# Nanobody mutations against a bacterial LytTR family DNA-binding domain-containing protein

Target sequence: MDIQLICDESIRESIEKKLINKGFIINDKAAFVFYEKNYSEKKYIFAKDNDYNFSMLKFEDIIYFESDDKKTYVITEDTKLEVKEKLYELEKQLLLKNFFRINKSHIVNILKIHKIIPWIDSKLILEMDNGDKLSVTRTYNDNFKKRIGL

Starting nanobody, numbered sequentially along the chain: QVQLVESGGGSVQAGGSLRLSCVASGDTSSINEMGWFRQAPGKEREGVAALNIGSGRTYYADSVKGRFTVSLDNAKNTVYLQMNSLKPEDTALYYCAARSRVRSRRGYSTLKLYWGQGTQVTVSA

Predicted starting complex, target first:
Amino acid sequence: MDIQLICDESIRESIEKKLINKGFIINDKAAFVFYEKNYSEKKYIFAKDNDYNFSMLKFEDIIYFESDDKKTYVITEDTKLEVKEKLYELEKQLLLKNFFRINKSHIVNILKIHKIIPWIDSKLILEMDNGDKLSVTRTYNDNFKKRIGL
Amino acid sequence: QVQLVESGGGSVQAGGSLRLSCVASGDTSSINEMGWFRQAPGKEREGVAALNIGSGRTYYADSVKGRFTVSLDNAKNTVYLQMNSLKPEDTALYYCAARSRVRSRRGYSTLKLYWGQGTQVTVSA
């Protein structure tokens, strides 16, 4: 049985060995997830300020994350700040939250989607609450529609 | 800002042909995709055809493949939709659309969508 494992890195090797010994196959794209209880309970993230300070941003205020030139940014109504996490790490941390990866470069807060605009080539365009428009690309489209109930 | 103006609509008998034109004006250098949508009365708007300006890749809805052709004249900033073998079900208001990638007011890269007013195509049996 294929499963995705999401747990703290300090225990990952031990848990993987146990699961593989029981006949599981670890696959990050599996339909079912083993999620460590209390992994990523936070409702906030720290971001770098332009003046070398850190700001705490509540998830409810985040509109989306963007990967650009190997850096990851968090976008709120008023700011764009760098975060240390990569999109794949954020995807794991936010798995049980109201966030969803819509293309190789973006994770959006589903609760901050204002409009969904059908586009040609099986794409959807999301207008976010701040007016930014982002593309749900073909690869992500079916899972996105399932996630939001379209 | 980008303005899109369609022309070439009209009435034609089934099996006939029409060519729609869409002229883009204004800040056209940032446009990276242009295409056509249509909407029949009582139906949702649907994508018909599109062209990516950088790659030249085209897309067609299954219902029009082999009958419709999208093309671009860069010198005139004009996208065309050649519609052949028209059917009554092709009757709709046809809209030109453009997509550009622009910086937002706060410097973020985002998409902008532009729509024309539409041109009517009527295909009689």
């Amino acid at each position: 049985m294929d499963i995705q494992l999401i747990c703290d890195e300090s225990i990952r090797e031990s848990i993987e060995k146990k699961l593989i010994n029981k006949g599981f196959i670890i696959n990050d794209k599996a339909a079912f997830v083993f999620y460590e209880k209390n992994y990523s309970e936070k409702k906030y993230i720290f971001a770098k300020d332009n003046d070398y300070n850190f700001s705490m941003l509540k998830f409810e205020d985040i509109i989306y994350f963007e990967s650009d030139d190997k850096k990851t940014y968090v976008i709120t109504e008023d700011t764009k700040l760098e975060v240390k996490e990569k999109l794949y790490e954020l995807e794991k941390q936010l798995l049980l939250k109201n966030f969803f990866r819509i293309n190789k470069s973006h994770i959006v807060n589903i609760l901050k989607i204002h409009k969904i605009i059908p586009w040609i080539d099986s794409k959807l365009i999301l207008e976010m609450d701040n007016g930014d428009k982002l593309s749900v690309t073909r690869t992500y489209n079916d899972n996105f529609k399932k996630r939001i109930g379209l | 800002q980008v303005q899109l103006v369609e022309s070439g609509g009209g009435s034609v008998q089934a099996g006939g042909s029409l060519r729609l034109s869409c002229v883009a004006s204004g800040d056209t250098s940032s446009i990276n995709e242009m295409g056509w949508f249509r909407q029949a009365p009582g139906k949702e708007r649907e994508g018909v055809a599109a062209l990516n300006i950088g790659s030249g890749r085209t897309y067609y809805a299954d219902s029009v493949k082999g009958r419709f052709t999208v093309s671009l004249d860069n010198a005139k900033n004009t996208v065309y939709l050649q519609m052949n073998s028209l059917k009554p079900e092709d009757t709709a208001l046809y809209y030109c659309a453009a997509r550009s990638r622009v910086r937002s007011r706060r410097g973020y890269s985002t998409l902008k969508l532009y729509w024309g007013q539409g041109t009517q195509v009527t295909v009689s049996a």

All structures and binding effects here, however plausible, come from computation rather than measurement.

## Trial 1: alanine in place of Tyr108

The binder's Tyr108, in CDR3, rests against target Ile75 and Lys80. The alanine variant is predicted to far outperform the starting design in binding, and it becomes the parent.

Ala108 only grazes the target, but binder Arg106 now meets target Asp78, and the backbone of binder Ser109 hydrogen-bonds to target Glu66. Removing the bulky ring probably lets the loop settle closer.

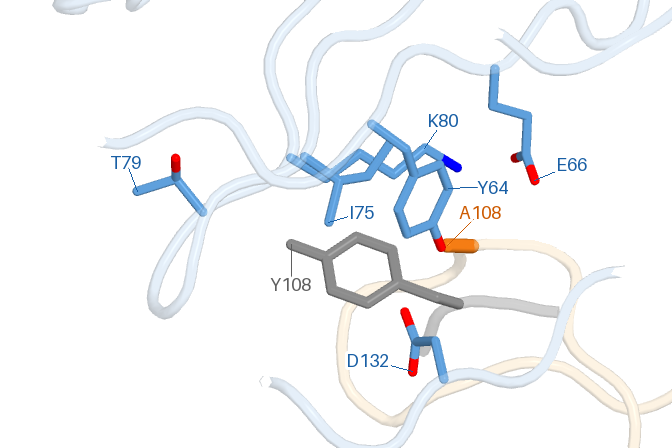
Alanine in place of Tyr108 near target Ile75 and Lys80, with the old side chain gray, the new one orange and target residues blue. Dashes in these pictures mark polar contacts in a single prediction; the discussion ignores those that don't recur across predictions.

## Trial 2: isoleucine in place of Thr110

Binder Thr110, in CDR3, contacts target Asp132 and hydrogen-bonds to the backbone of target Lys133. The bottom line is improved predicted binding, and the mutation is kept.

Ile110 holds the Asp132 contact without the hydrogen bond. A larger, still beta-branched side chain may cover this target strand better, though the contacts alone do not explain the gain.

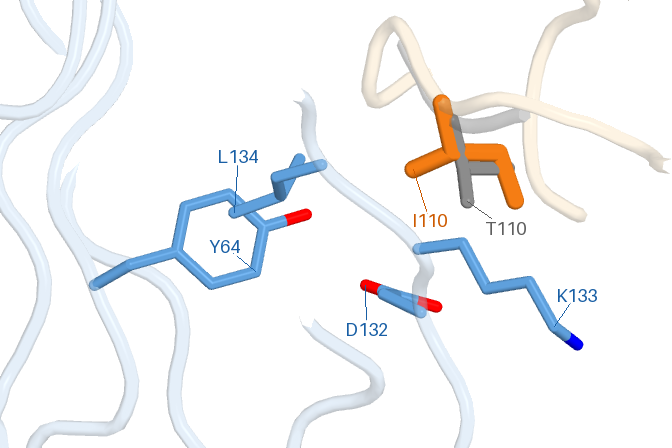
Isoleucine in place of Thr110, beside target Asp132 and Lys133.

## Trial 3: glycine in place of Ala108

Binder Ala108 lightly touches target Tyr64, Glu66 and Lys80. With glycine, the interface is expected to become much weaker, so alanine stays.

Gly108 no longer reaches Tyr64, and binder Arg106 gains contact with Lys80 but loses its hydrogen bond to target Asp78. Binder Ala97 also leaves target Trp119. The position seems to need a small side chain, with tyrosine too bulky and glycine too flexible.

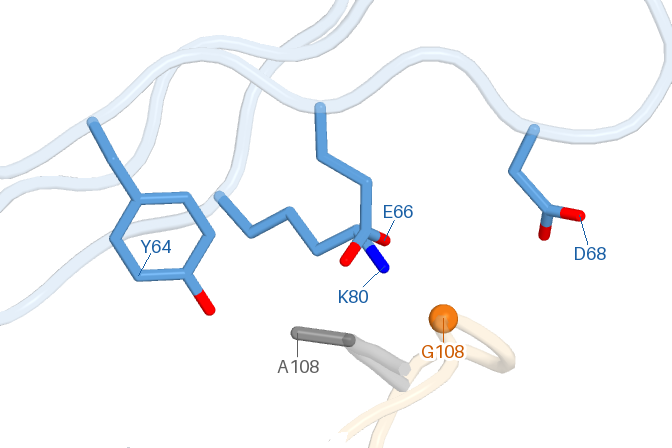
Glycine in place of Ala108, near target Tyr64, Glu66 and Lys80.

## Trial 4: asparagine in place of Ser104

Binder Ser104, in CDR3, just brushes target Asp132. The model suggests that asparagine leaves affinity about where it was, and the parent is unchanged.

Asn104 hydrogen-bonds to Asp132. That bond may do little more than replace bonds to water.

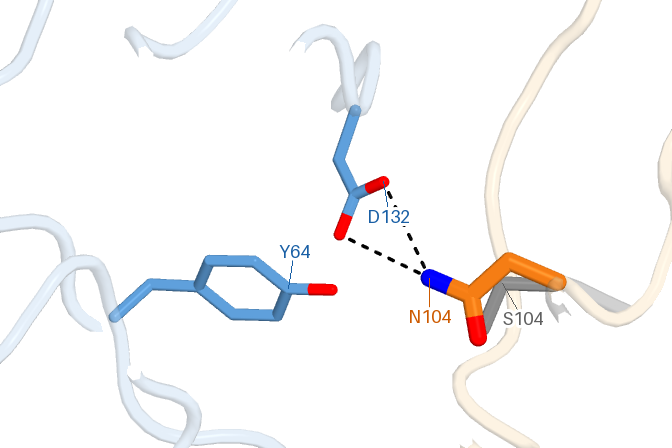
Asparagine in place of Ser104, with target Tyr64 and Asp132.

## Trial 5: arginine in place of Tyr59

Binder Tyr59, in CDR2, lies against target Ile120 and Asp121. Versus the parent, the arginine variant is predicted to bind worse, and it is dropped.

Arg59 forms a salt bridge with Asp121 but gives up Ile120 and sits near target Arg138. Repulsion from that like charge may outweigh the new ion pair.

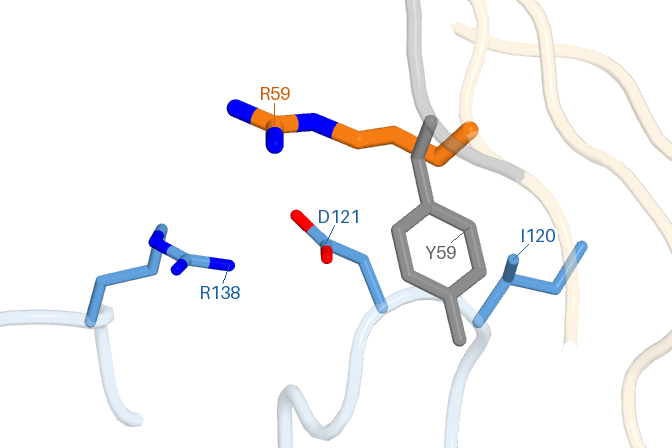
Arginine in place of Tyr59, among target Ile120, Asp121 and Arg138.

## Trial 6: tyrosine in place of Ser109

Binder Ser109, in CDR3, hydrogen-bonds to target Glu66 through its backbone. The computed binding verdict on tyrosine is neutral, so serine remains.

Tyr109 keeps that bond, which needs no particular side chain, and its ring finds no partner. Elsewhere, binder Arg106 bonds to the backbone of target Glu77, while binder Arg57 approaches the like charge of target Arg138.

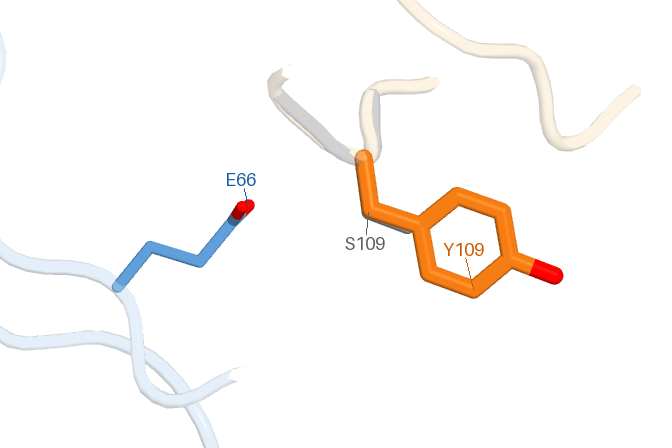
Tyrosine in place of Ser109, beside target Glu66.

## Trial 7: phenylalanine in place of Arg103, methionine in place of Leu111

In CDR3, binder Arg103 forms a salt bridge with target Asp68, close to target Lys80. Binder Leu111 touches target Ile125, Lys133, Leu134 and Ser135, and pairs backbone to backbone with Lys133. The variant's predicted binding falls far short of the parent's, and neither mutation is kept.

No reliable pose emerges. Phenylalanine cannot make the salt bridge, and methionine may fit the strand differently, but their effects cannot be separated.

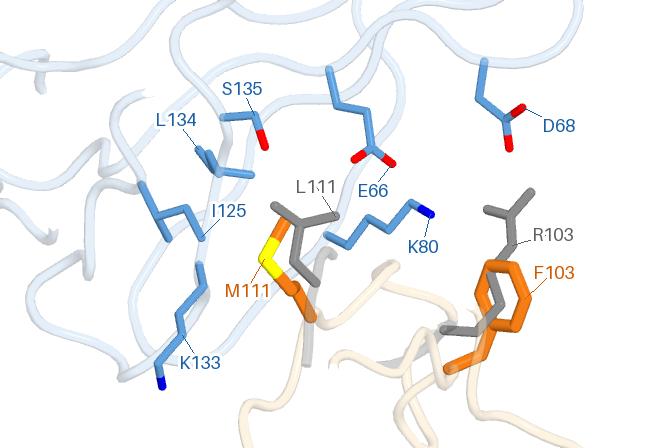
Phenylalanine in place of Arg103 and methionine in place of Leu111, with target Asp68, Ile125 and Lys133.

## Trial 8: glutamine in place of Glu33, phenylalanine in place of Gly35, tyrosine in place of Leu113

In CDR1, binder Glu33 hydrogen-bonds to target Trp119 and pairs with target Lys123, while binder Gly35 grazes target Ile120. Binder Leu113, in CDR3, nestles among target Ile117, Trp119, Ile125 and Lys133. The upshot is much poorer predicted binding, and the parent stands.

The variant cannot be placed with confidence. Either new ring could crowd this largely hydrophobic patch, and glutamine removes an ion pair.

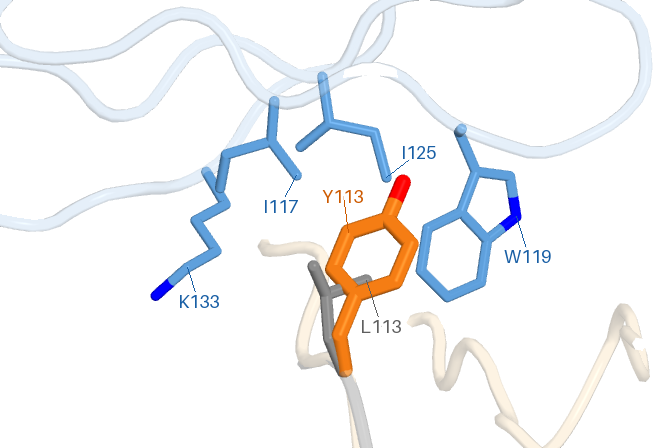
Tyrosine in place of Leu113, overlaid on the parent's pose, with target Ile117, Trp119, Ile125 and Lys133.

## Trial 9: alanine in place of Gly107

The backbone of binder Gly107, in CDR3, hydrogen-bonds to target Lys80. Under this mutation, the modelled interface becomes much weaker, so glycine stays.

Ala107 loses that bond and only skims target Tyr64, Glu66 and Lys80. Binder Ala108 gains contacts with target Glu66 and Asp68, but binder Arg106 loses its bond to target Asp78 and its contact with Thr79. The loop may need a backbone shape that glycine adopts most easily.

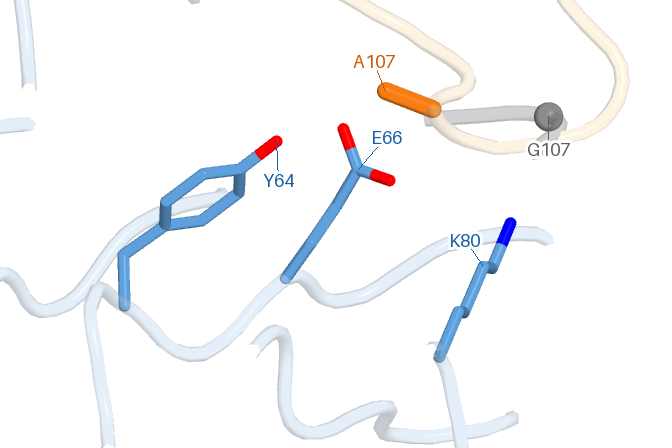
Alanine in place of Gly107, near target Tyr64, Glu66 and Lys80.

## Trial 10: isoleucine in place of Tyr59, tyrosine in place of Arg106, alanine in place of Ser109

Binder Tyr59 covers target Ile120 and Asp121. In CDR3, binder Arg106 touches target Asp78 and Thr79 and bonds to the Asp78 backbone, while binder Ser109 bonds to target Glu66. The model puts affinity roughly where it was, and the parent is retained.

Ile59 keeps only Asp121, Tyr106 keeps only its packing against Asp78, and Ala109 preserves the backbone bond. The lost contacts appear dispensable, although opposing effects could cancel.

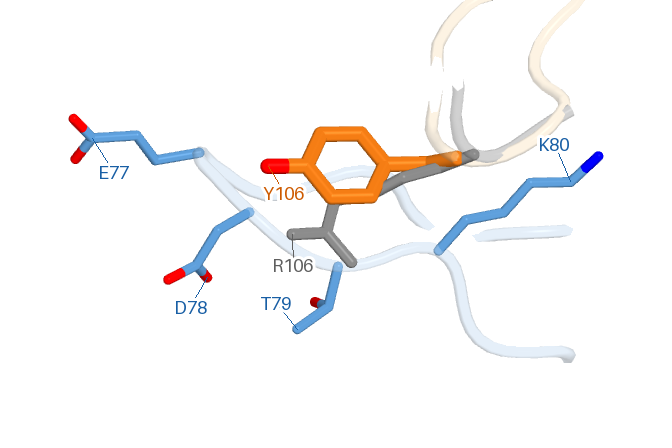
Tyrosine in place of Arg106, along target Glu77, Asp78, Thr79 and Lys80.

## Trial 11: leucine in place of Tyr59, threonine in place of Gly107, arginine in place of Ile110

Binder Tyr59 contacts target Ile120 and Asp121, binder Gly107 bonds to target Lys80, and binder Ile110 leans on target Asp132. Against the parent, this variant is expected to bind far worse, and it is set aside.

Its placement is uncertain. Losing Gly107 is a plausible cause, given the alanine result there, but the other mutations may contribute.

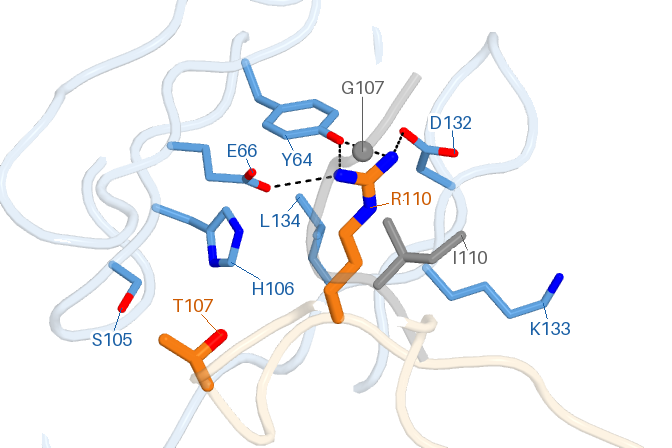
Threonine in place of Gly107 and arginine in place of Ile110, with target Tyr64, Glu66 and Asp132.

## Trial 12: arginine in place of Ser109, valine in place of Leu111

Binder Ser109 offers only its backbone bond to target Glu66, while binder Leu111 spans target Ile125 and Lys133 through Ser135. The predicted binding verdict is favorable, and both mutations enter the parent.

Arg109 keeps the backbone bond, forms salt bridges with target Glu66 and Asp68, and hydrogen-bonds to target Ser67, Ser105 and His106. Val111 retains Ile125 and the pairing with Lys133, but gives up Leu134 and Ser135. Arginine suits this acidic patch in a way serine, tyrosine and alanine cannot, though neither mutation is tested alone.

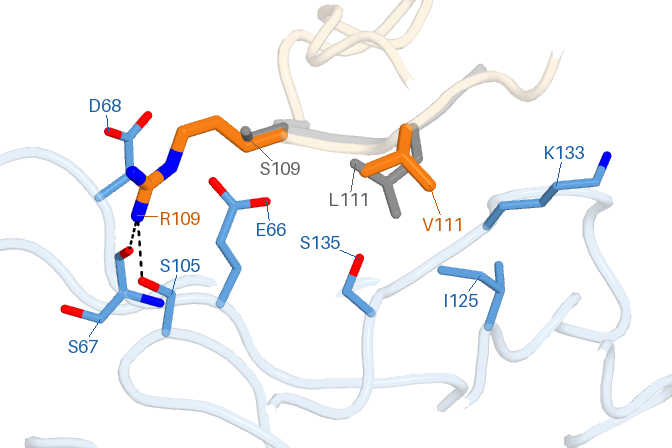
Arginine in place of Ser109 and valine in place of Leu111, with target Glu66, Asp68, Ile125 and Lys133.

## Trial 13: arginine in place of Gly35, methionine in place of Tyr59, lysine in place of Arg99

Binder Gly35 and Tyr59 flank target Ile120, with Tyr59 also touching Asp121. Binder Arg99, in CDR3, lies against target Trp119. In predicted binding, the variant badly underperforms the parent and is discarded.

No dependable pose is found. A long, charged side chain may not fit at position 35, but this trial cannot isolate the cause.

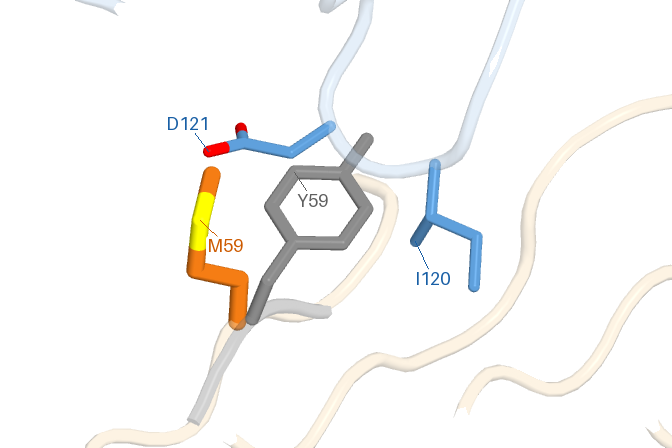
Methionine in place of Tyr59, overlaid on the parent's pose, with target Ile120 and Asp121.

## Trial 14: leucine in place of Met34

Binder Met34, in CDR1, has no lasting contact with the target. The net result is essentially unaffected predicted binding, so methionine stays.

Leu34 makes no steady contact either. This position usually faces the nanobody's core, where a similar hydrophobic residue is probably tolerated.

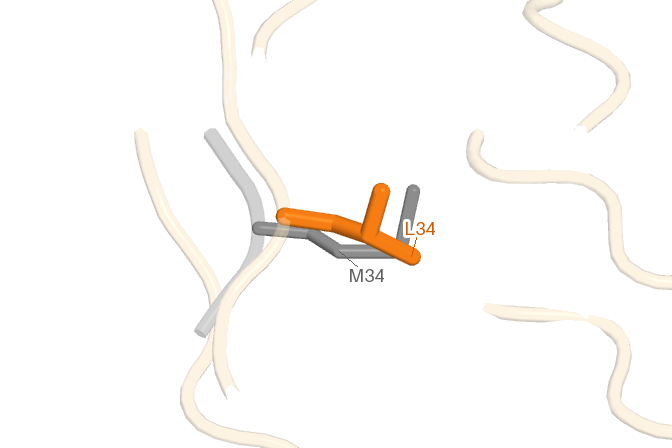
Leucine in place of Met34, with no target residue near enough to draw.

## Trial 15: asparagine in place of Arg103, proline in place of Ile110

Binder Arg103 pairs with target Asp68, and binder Ile110 rests on target Asp132. With these mutations, the interface is computed to become much weaker, and the parent holds.

Asn103 has no steady partner, Pro110 shifts to target Leu134, and binder Arg106 lets go of target Asp78 and Thr79. The missing salt bridge, proline's constrained backbone or both may displace the loop.

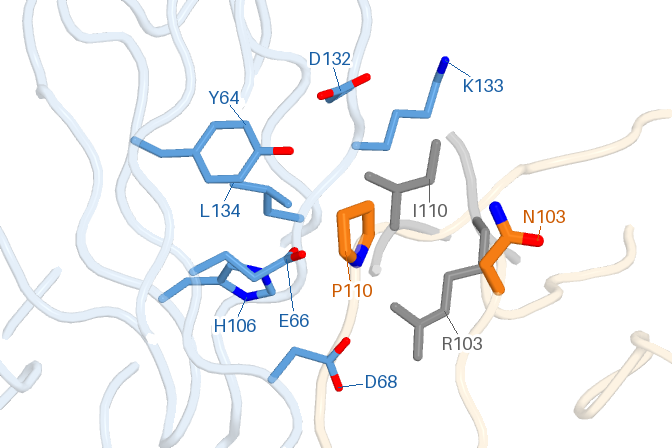
Asparagine in place of Arg103 and proline in place of Ile110, with target Asp68, Asp132 and Leu134.

## Trial 16: tyrosine in place of Arg106

Binder Arg106 lies along target Asp78 and Thr79, bonding to the Asp78 backbone. The model indicates that tyrosine leaves affinity about the same, and arginine is retained.

Tyr106 also bonds to that backbone and packs against Asp78, trading Thr79 for target Lys80. Positive charge seems unnecessary here, consistent with trial 10.

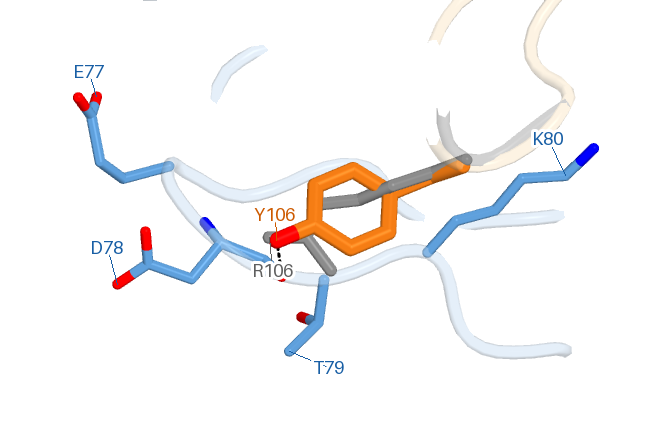
Tyrosine in place of Arg106, beside target Asp78, Thr79 and Lys80.

## Trial 17: glutamine in place of Gly35, serine in place of Tyr59, lysine in place of Arg106

Binder Gly35 grazes target Ile120, binder Tyr59 covers Ile120 and Asp121, and binder Arg106 holds target Asp78 and Thr79. Compared with the parent, the variant is predicted to bind far worse and is not kept.

The model settles on no trustworthy pose. Every variant that enlarges Gly35 shares this result, suggesting little room there, although each carries other mutations too.

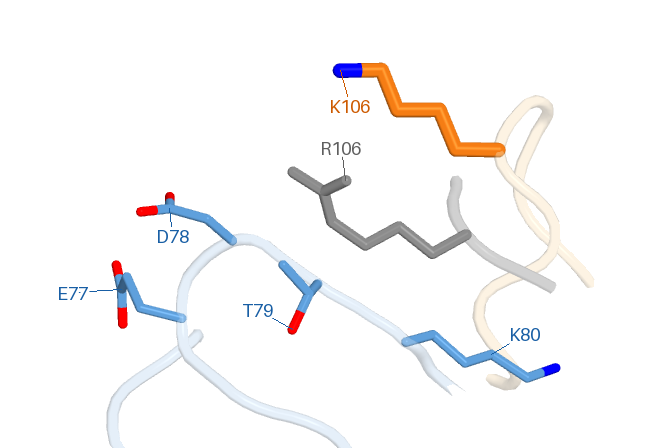
Lysine in place of Arg106, overlaid on the parent's pose, with target Asp78 and Thr79.

## Trial 18: lysine in place of Glu33, glutamate in place of Arg99, asparagine in place of Ser104

Binder Glu33 hydrogen-bonds to target Trp119, binder Arg99 lies against the same tryptophan, and binder Ser104 brushes target Asp132. The modelled binding verdict is favorable, and all three mutations are carried forward.

Lys33 contacts target Ile120 and forms a salt bridge with target Asp121. Glu99 packs against Trp119 and takes over the hydrogen bond, Asn104 bonds to Asp132, and binder Tyr59 adds target Ser122. Since Asn104 alone is neutral in an earlier parent, the exchange of charges is the likelier source of the gain.

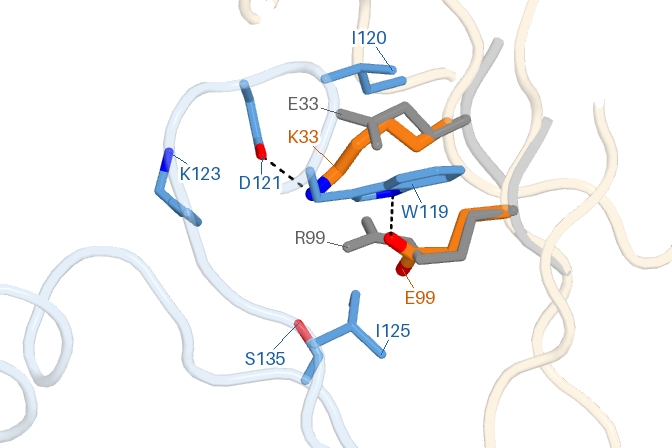
Lysine in place of Glu33 and glutamate in place of Arg99, around target Trp119, Ile120 and Asp121.

## The resulting design

The trial 18 variant is the best overall, with a confidently modelled interface and far better predicted binding than the start. It carries Lys33, Glu99, Asn104, Ala108, Arg109, Ile110 and Val111.

Final sequence: QVQLVESGGGSVQAGGSLRLSCVASGDTSSINKMGWFRQAPGKEREGVAALNIGSGRTYYADSVKGRFTVSLDNAKNTVYLQMNSLKPEDTALYYCAAESRVRNRRGARIVKLYWGQGTQVTVSA

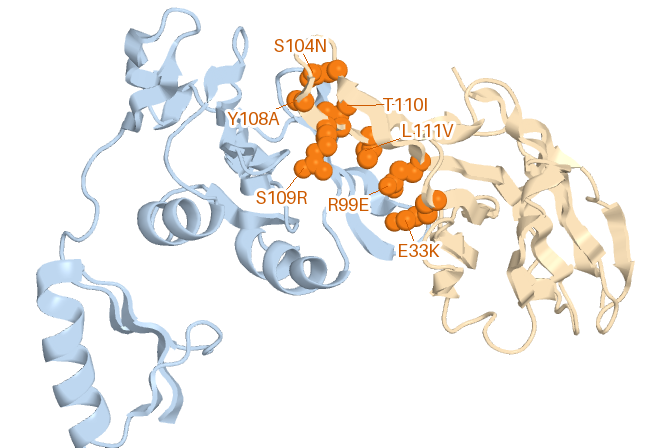
The whole final complex, with the target pale blue, the binder pale orange and side chains that differ from the start as orange spheres.

## What this target wants from a binder

The predictions favor hydrophobic cover around target Trp119 and Ile120, supplied by binder Phe37, Ala50, Tyr59, Ala97, Leu113 and Trp115. At the edge of this patch, they favor binder Lys33 and Glu99 together, facing target Asp121 and Trp119 respectively.

Along CDR3, they favor arginines at 103 and 109 for the acidic patch of target Glu66 and Asp68, glycine at 107 and alanine at 108. Branched hydrophobic residues at 110 and 111 suit the target strand at Asp132 and Lys133, with the backbone pairing of 111 preserved. Binder positions 34, 104 and 106 show some tolerance.

In the binder, the predictions argue against tyrosine or glycine at 108, a side chain at 107, and arginine at 59 near target Arg138. Enlarging Gly35 or Leu113, removing Arg103 and placing proline or arginine at 110 also look risky, though that evidence comes only from combined mutations.